Interviewer: The site centres on a proline, in a loop between a strand and a helix of a DUF4177 domain-containing protein from Actinomycetes. The binder is a nanobody, numbered sequentially along its chain.

The target is: MAEYETHQLQLPRTVSRRVVRQLLVDRAERGGWELLRVRVHPDGRRVVTLRRRIIRVTKTMPPTGAWASAL

The starting design is: EVQLLESGGGLVQPGGSLRLSCAASGRTSGINLMAWFRQAPGKERELVSEIYGGRVKNYADSVKGRFTISRDNSKNTLYLQMNSLKPEDTAVYYCNALDLFSPTVNDYWGQGTLVTVSS

Predicted starting complex, target first:
Amino acid sequence: MAEYETHQLQLPRTVSRRVVRQLLVDRAERGGWELLRVRVHPDGRRVVTLRRRIIRVTKTMPPTGAWASAL
Amino acid sequence: EVQLLESGGGLVQPGGSLRLSCAASGRTSGINLMAWFRQAPGKERELVSEIYGGRVKNYADSVKGRFTISRDNSKNTLYLQMNSLKPEDTAVYYCNALDLFSPTVNDYWGQGTLVTVSS
Repeated sequence: MAEYETHQLQLPRTVSRRVVRQLLVDRAERGGWELLRVRVHPDGRRVVTLRRRIIRVTKTMPPTGAWASAL
Repeated sequence: EVQLLESGGGLVQPGGSLRLSCAASGRTSGINLMAWFRQAPGKERELVSEIYGGRVKNYADSVKGRFTISRDNSKNTLYLQMNSLKPEDTAVYYCNALDLFSPTVNDYWGQGTLVTVSS
């Protein structure tokens, strides 16, 4: 079973649809995030929920233990 | 933290032009949305224009064709070119910046610059 992490973003109502669309493209390209849900509140704020698969690195680690630049 | 400093406001006659600048300093890496807002006396603050990254732009209907937003990433500076100014453009103009990718987004605002369009 694949594990996922979720991330919520709150976007002010003043953020246009064009900007939101590009934001979603960028999140997919920069971290493998995919859209799970968009909720539009009565005041116009959007709550965007994203998810991505958790990929675990196992076994021997480099002495520094740093993998951040590879992801 | 990010600090925003507006400049370029002033008094201008109808039909004139002004160019507003907003210099961003501090931890600006990650700022991906910048915007101009304005607030006229007795009115609520309203969005004038926004720019995501360096290219995706949006404008309020009342300023389309007259105002142009741009951003110089090398100088961390946001601009608003305002042409064909009208008395109804009179307001305090505010610079706004944020990182839309952060779950704990902190909005950053400048102090505002006054634009008065009057004969």

How do they meet?

Designer: All structures and outcomes here are computed, with no assay behind them. The loop carries target Pro12, Thr14, Val15 and Ser16. Binder framework residues Phe37 and Leu47 rest on Thr14, and CDR2 runs from Ser16 along the target helix. CDR3 reaches both the helix and His7 on the strand. Each variant is compared with the parent sequence, the best design so far, which only a predicted gain replaces.

Interviewer: What happens with E50M/V56I/N58S, all in CDR2?

Designer: A predicted loss. In the parent, binder Glu50 hydrogen-bonds to target Ser16, Val56 lies against Arg18 and Gln22, and Asn58 touches Ser16. The variant has no reliable placement. Methionine cannot replace those hydrogen bonds, which may matter, but any of the substitutions could be responsible.

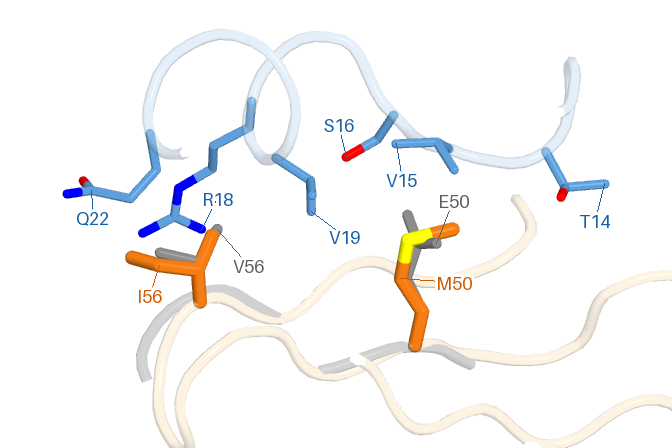
E50M and V56I near target Ser16, Arg18, Val19 and Gln22, with old side chains gray, new ones orange and target residues blue. Throughout, dashed lines are the polar contacts of just the one model drawn; the text goes by what most predictions agree on, which may be fewer bonds.

Interviewer: And L33I/Y52E/N58T?

Designer: This is also a predicted loss, with an uncertain binding position. Binder Leu33, in CDR1, only grazes the target, but Tyr52 covers helix residues Val19, Gln22, Leu23 and Asp26, hydrogen-bonding to the last. Glutamate removes the ring and would put negative charge near Asp26, a plausible but unisolated cause.

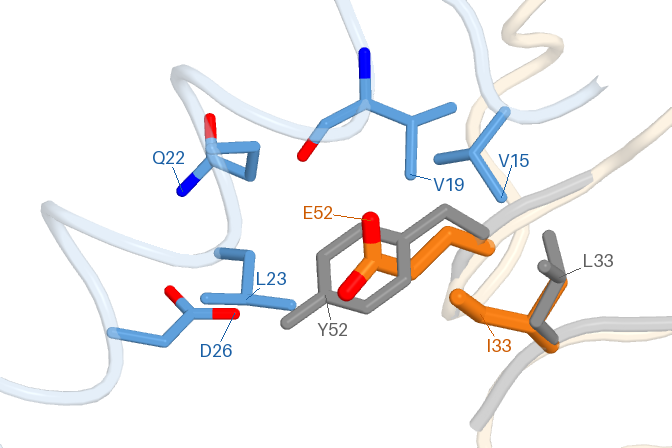
Y52E and L33I, laid onto the parent's pose, near target Val15, Val19, Gln22, Leu23 and Asp26.

Interviewer: What about N58K alone?

Designer: The predicted loss is large. Binder Asn58 sits against target Ser16, and with lysine the complex has no dependable arrangement. A long, positive side chain may suit this spot poorly, especially with target Arg18 nearby.

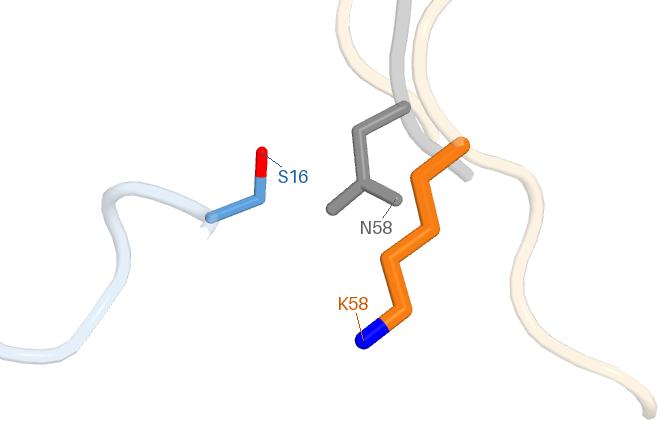
N58K beside target Ser16.

Interviewer: How does L100H/F101Y fare in CDR3?

Designer: It brings a large predicted loss. Binder Leu100 and Phe101 both lean on target Leu23, and Phe101 also meets Arg27 and Arg30. Both replacements add polar groups near that leucine, but without a trustworthy pose the cause stays open.

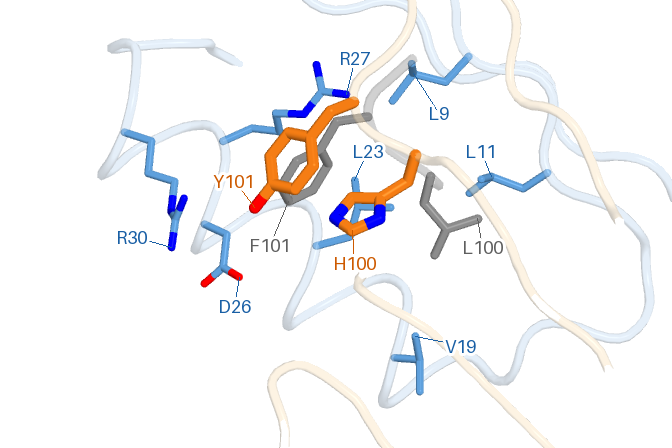
L100H and F101Y near target Leu23, Arg27 and Arg30.

Interviewer: What does D107E do?

Designer: It gives a predicted gain and becomes the parent sequence. Binder Asp107, in CDR3, has no lasting contact, whereas Glu107 lies against target Pro12 and hydrogen-bonds to Thr14. The extra methylene apparently supplies the reach. Binder Leu98 also settles on Pro12 and Trp109 on Thr14, although Glu50 loses its bond to the Ser16 backbone and Asn58 leaves Ser16.

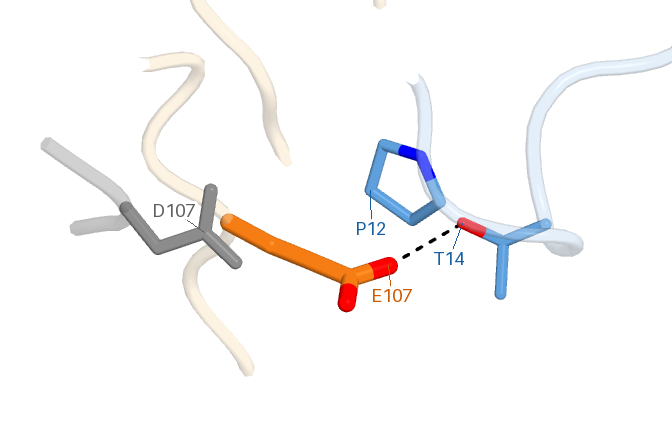
D107E beside target Pro12 and Thr14.

Interviewer: What about G53N/K57Q/P103R?

Designer: Another predicted gain, so all three carry forward. In CDR2, Asn53 hydrogen-bonds to target Asp26, where glycine had no contact. Lys57 only skims target Arg18 in this parent, while Gln57 bonds to it through the backbone and touches Val19. In CDR3, Arg103 brushes the strand much as proline did. Binder Val56 comes off Gln22, and Phe101 stops packing against Arg27. The new CDR2 contacts could explain the gain, but credit cannot be divided.

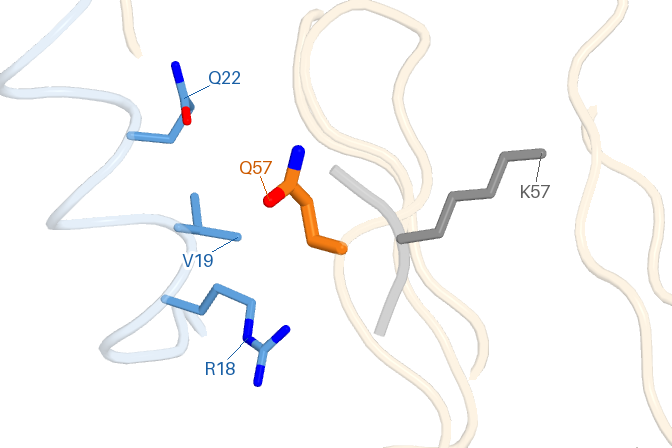
K57Q near target Arg18, Val19 and Gln22.

Interviewer: And F101T?

Designer: The result is a predicted gain, and Thr101 joins the parent sequence. Binder Phe101 rests on target Leu23 and makes a backbone hydrogen bond to Arg27, while threonine merely grazes Arg27. Less contact does not explain the improvement, though the ring is evidently dispensable.

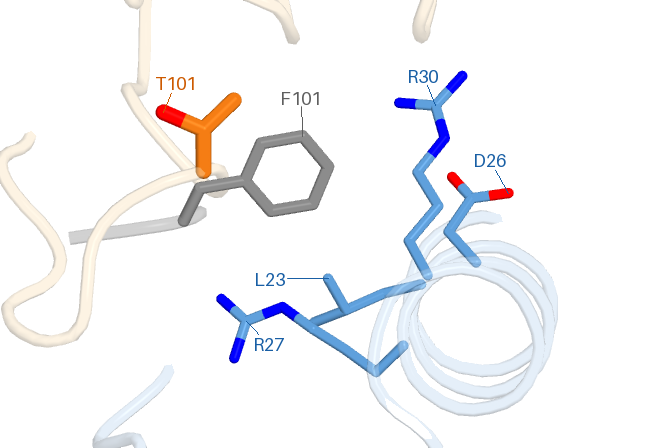
F101T near target Leu23, Asp26, Arg27 and Arg30.

Interviewer: What comes of S29F, in CDR1?

Designer: No predicted change, so serine stays. Neither side chain keeps contact with the target, leaving the added ring nothing there to bury against.

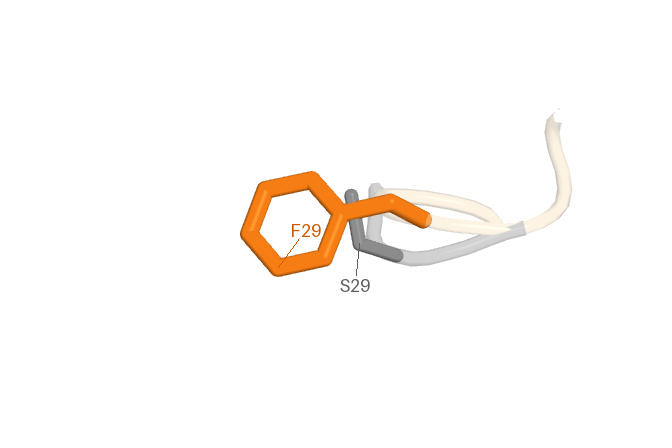
S29F, with no target residue close enough to be drawn.

Interviewer: And Q57E?

Designer: The prediction is level, and Gln57 remains. Both residues bond to target Arg18 through their backbone and touch Val19. An acid near an arginine might seem attractive, but no salt bridge appears, and the backbone bond does not need the charge.

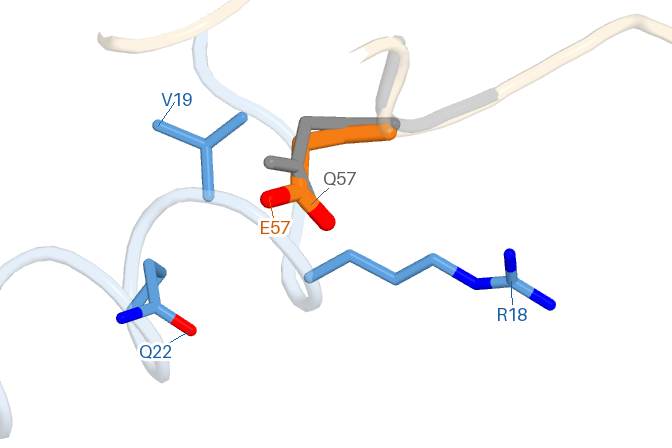
Q57E near target Arg18, Val19 and Gln22.

Interviewer: How about N96Q, at the base of CDR3?

Designer: That is a predicted loss. Binder Asn96 scarcely reaches target Thr14, while glutamine hydrogen-bonds to it, and Val105 gains contact with Pro12. However, binder Trp109 loses its hold on Thr14. The longer side chain may crowd a residue that is already well surrounded.

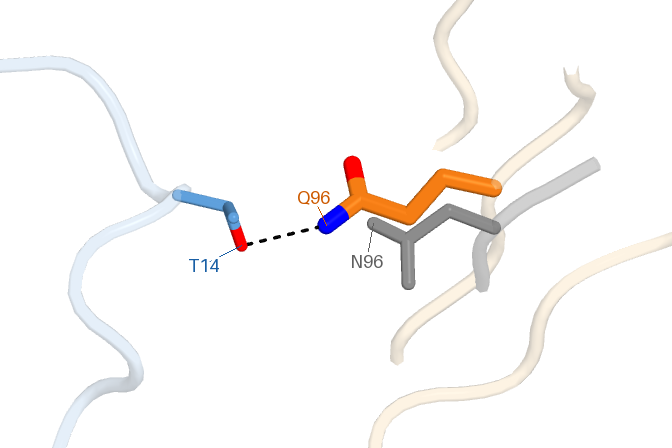
N96Q beside target Thr14.

Interviewer: What does N53L/L100D give?

Designer: A predicted loss. Binder Asp100 keeps the backbone bond to target Arg27 and adds a salt bridge, and Val105 meets Leu11. But Leu53 can only rest against target Asp26, Tyr52 loses its hydrogen bond there too, and Arg103 stops packing on His7. Leaving that carboxylate without its donors may cost more than the salt bridge returns.

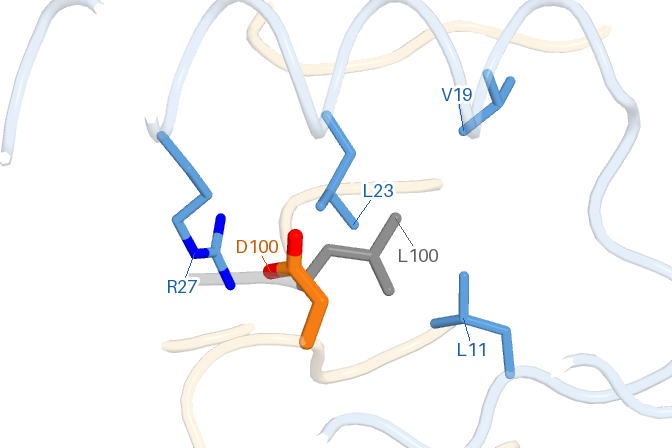
L100D near target Leu11, Val19, Leu23 and Arg27.

Interviewer: And N96F?

Designer: Here the predicted loss is large. The ring presses on target Thr14, and binder Leu33 loses contact with Val15. Together with the glutamine result, this suggests that position 96 has little spare room.

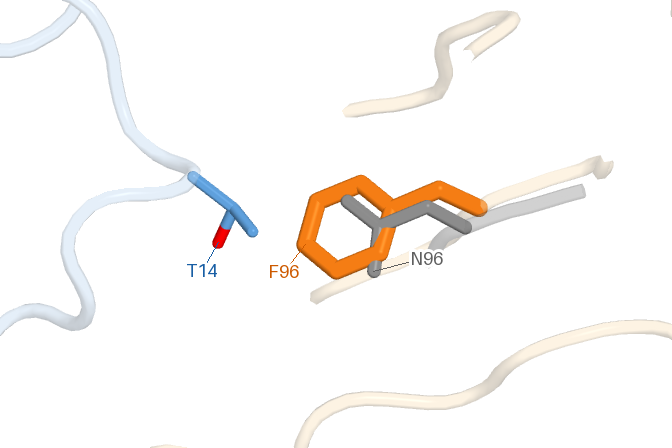
N96F beside target Thr14.

Interviewer: What happens with G54D/Q57L, in CDR2?

Designer: It comes out as a predicted loss. Position 54 stays clear of the target. Binder Leu57 keeps its predecessor's contacts and adds packing on target Arg18, as does Asn58, while Arg55 bonds to Gln22. Yet Asn53 loses its bond to Asp26, and Leu33 leaves Val15. Replacing a flexible glycine may reshape the loop, though the leucine could also be responsible.

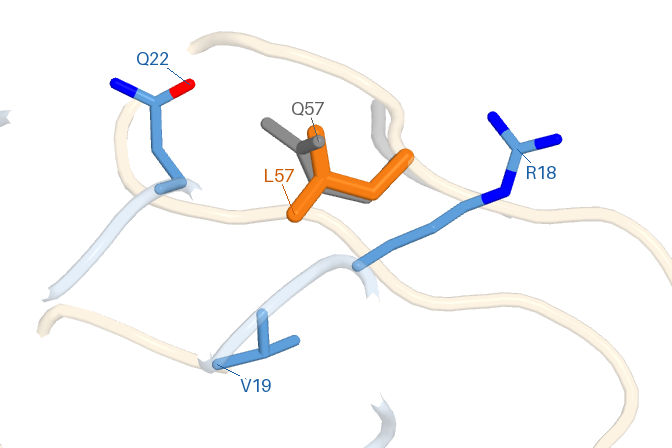
Q57L near target Arg18, Val19 and Gln22.

Interviewer: What about L33F/E107I?

Designer: A large loss is predicted. Binder Leu33 now lies against target Val15 and Val19, but phenylalanine keeps only Val19. Ile107 still touches Pro12 but cannot hydrogen-bond to Thr14. Each substitution gives up a contact with the target loop, so both may contribute.

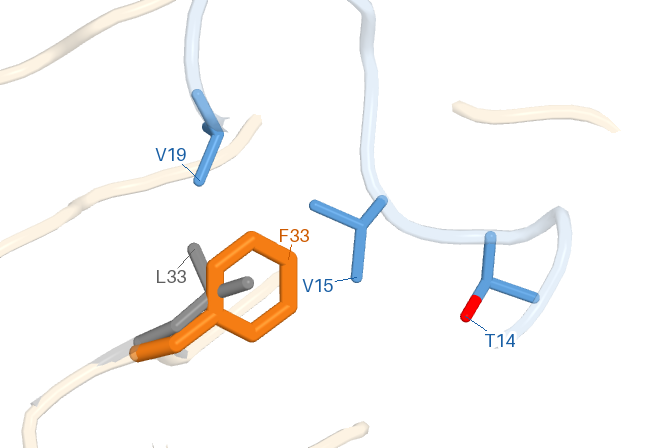
L33F near target Thr14, Val15 and Val19.

Interviewer: And L33P/N53I/L100F?

Designer: Again, a large predicted loss. Binder Pro33 loses target Val15, although Leu98 picks it up. Phe100 gains Leu11 and Leu23 but forfeits the backbone bond to Arg27. Ile53 touches Asp26 without bonding, Tyr52 loses both its Asp26 bond and its Val19 contact, and Arg103 no longer packs on His7. Extra hydrophobic contact seems a poor exchange for these hydrogen bonds.

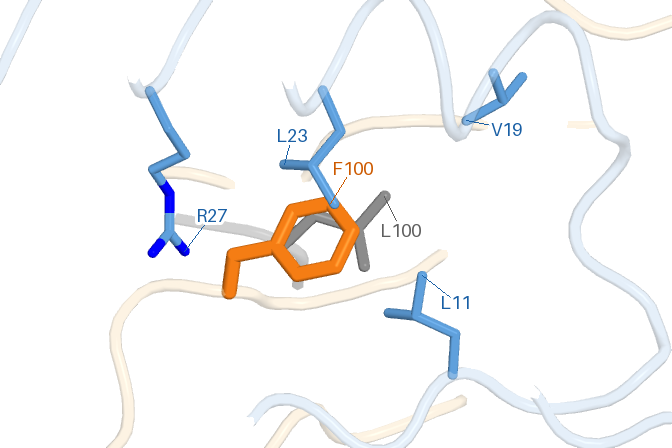
L100F near target Leu11, Val19, Leu23 and Arg27.

Interviewer: How does Y52H/R103N/V105I compare?

Designer: It is essentially unchanged in the prediction, so the parent sequence stands. The smaller binder His52 keeps target Val19 and Gln22 but loses Leu23 and Asp26. In CDR3, Asn103 still holds His7, and Ile105 reaches Leu11. Binder Asn58 gains a hydrogen bond to Ser16, and Thr101 a backbone bond to Arg27. These shifts may cancel out.

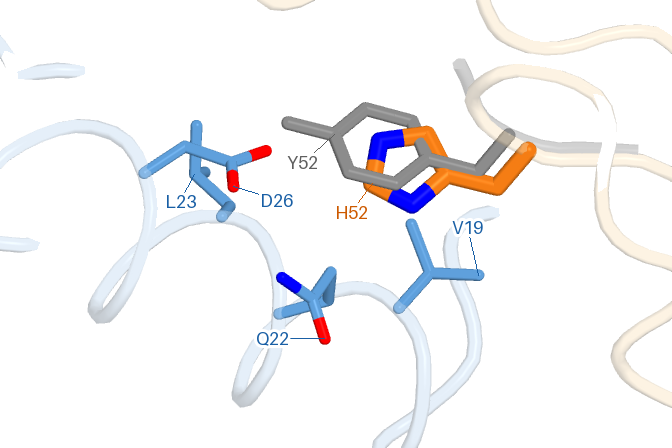
Y52H near target Val19, Gln22, Leu23 and Asp26.

Interviewer: What about L33I/E107Y?

Designer: That pair produces a large predicted loss. Binder Ile33 preserves the contacts with target Val15 and Val19, whereas Tyr107 holds neither Pro12 nor Thr14. This points toward losing the glutamate, although the isoleucine is never seen alone.

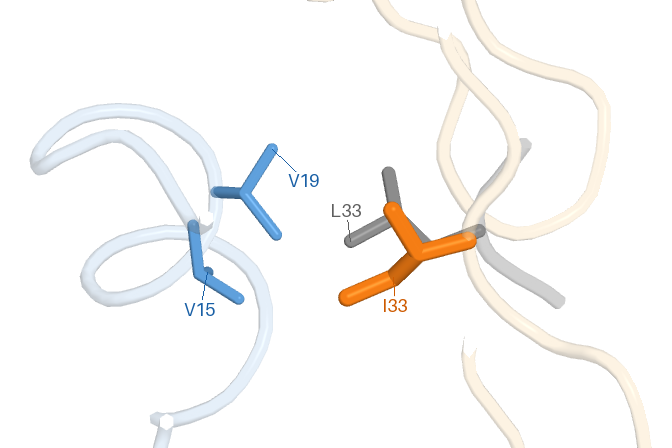
L33I beside target Val15 and Val19.

Interviewer: And L100P/S102N?

Designer: The predicted loss is large here too. Binder Leu100 and Ser102 both use their backbones to hydrogen-bond to target Arg27. Pro100 instead rests on Leu23, Asn102 just brushes Leu9, and Leu98 gains Val15. Proline restricts backbone shape and may turn this stretch of CDR3 away from the arginine.

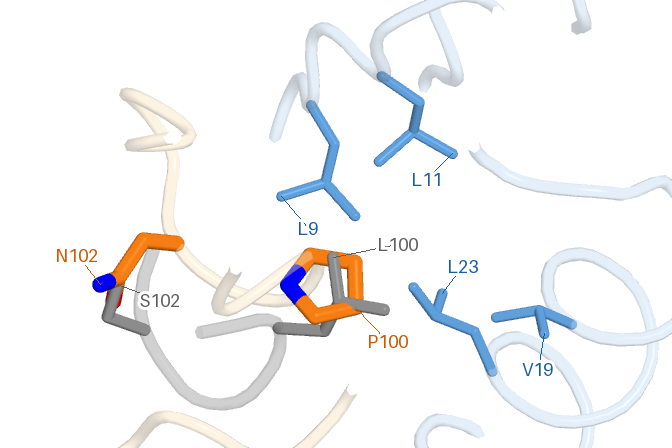
L100P and S102N near target Leu9, Leu11, Val19 and Leu23.

Interviewer: What does E50N/R55K do, in CDR2?

Designer: It yields a predicted gain, and both substitutions are kept. Binder Asn50 retains the hydrogen bond to target Ser16 while giving up Val19, and Asn58 now bonds to Ser16 as well. Neither residue at 55 has a lasting contact. A shorter, neutral amide may fit the serine better, but its effect is not separated from the lysine's.

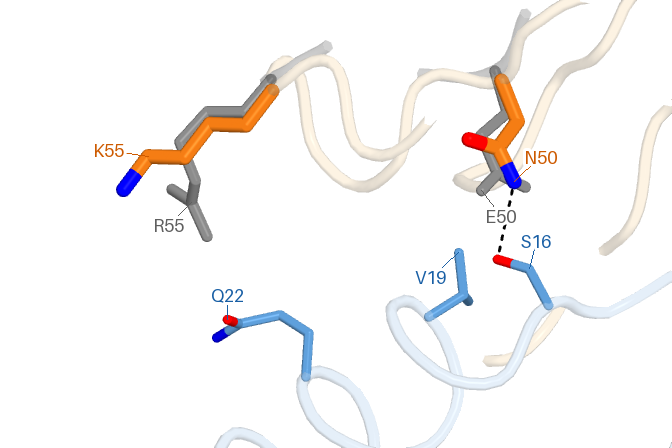
E50N and R55K near target Ser16, Val19 and Gln22.

Interviewer: Which design is best overall?

Designer: That last variant, carrying E50N/G53N/R55K/K57Q/F101T/P103R/D107E. It shows a large predicted gain over the start, and its interface is modelled with confidence.

Its sequence is: EVQLLESGGGLVQPGGSLRLSCAASGRTSGINLMAWFRQAPGKERELVSNIYNGKVQNYADSVKGRFTISRDNSKNTLYLQMNSLKPEDTAVYYCNALDLTSRTVNEYWGQGTLVTVSS

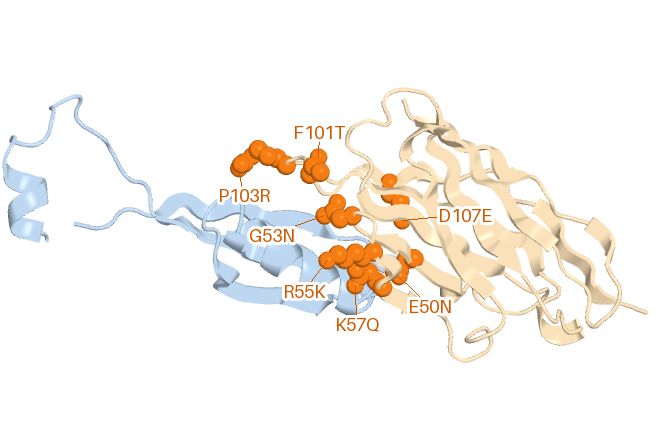
The final complex, with the target pale blue, the binder pale orange and side chains that differ from the start as orange spheres.

Interviewer: So what does this target want from a binder?

Designer: The predictions favor a close fit around its loop. Binder Glu107 has the length and polarity to reach target Pro12 and Thr14, supported by hydrophobic Leu98, Phe37 and Trp109. Aliphatic Leu33 covers Val15 and Val19, and the short amides Asn50 and Asn58 hydrogen-bond to Ser16.

Along the helix, they favor the ring of binder Tyr52, with its hydroxyl and Asn53 bonding to target Asp26. Binder positions 57 and 100 hold Arg18 and Arg27 through the backbone, so loop shape probably matters more there than charge, and position 101 does better with threonine than phenylalanine. On the strand, binder Arg103 meets His7 and Val105 meets Leu9.

They disfavor enlarging position 96 and placing lysine at 58. On evidence from combined substitutions, they also disfavor hydrophobic residues at 53 or 107 and replacing Leu100. An added contact often fails to bring a predicted gain when existing ones are lost with it.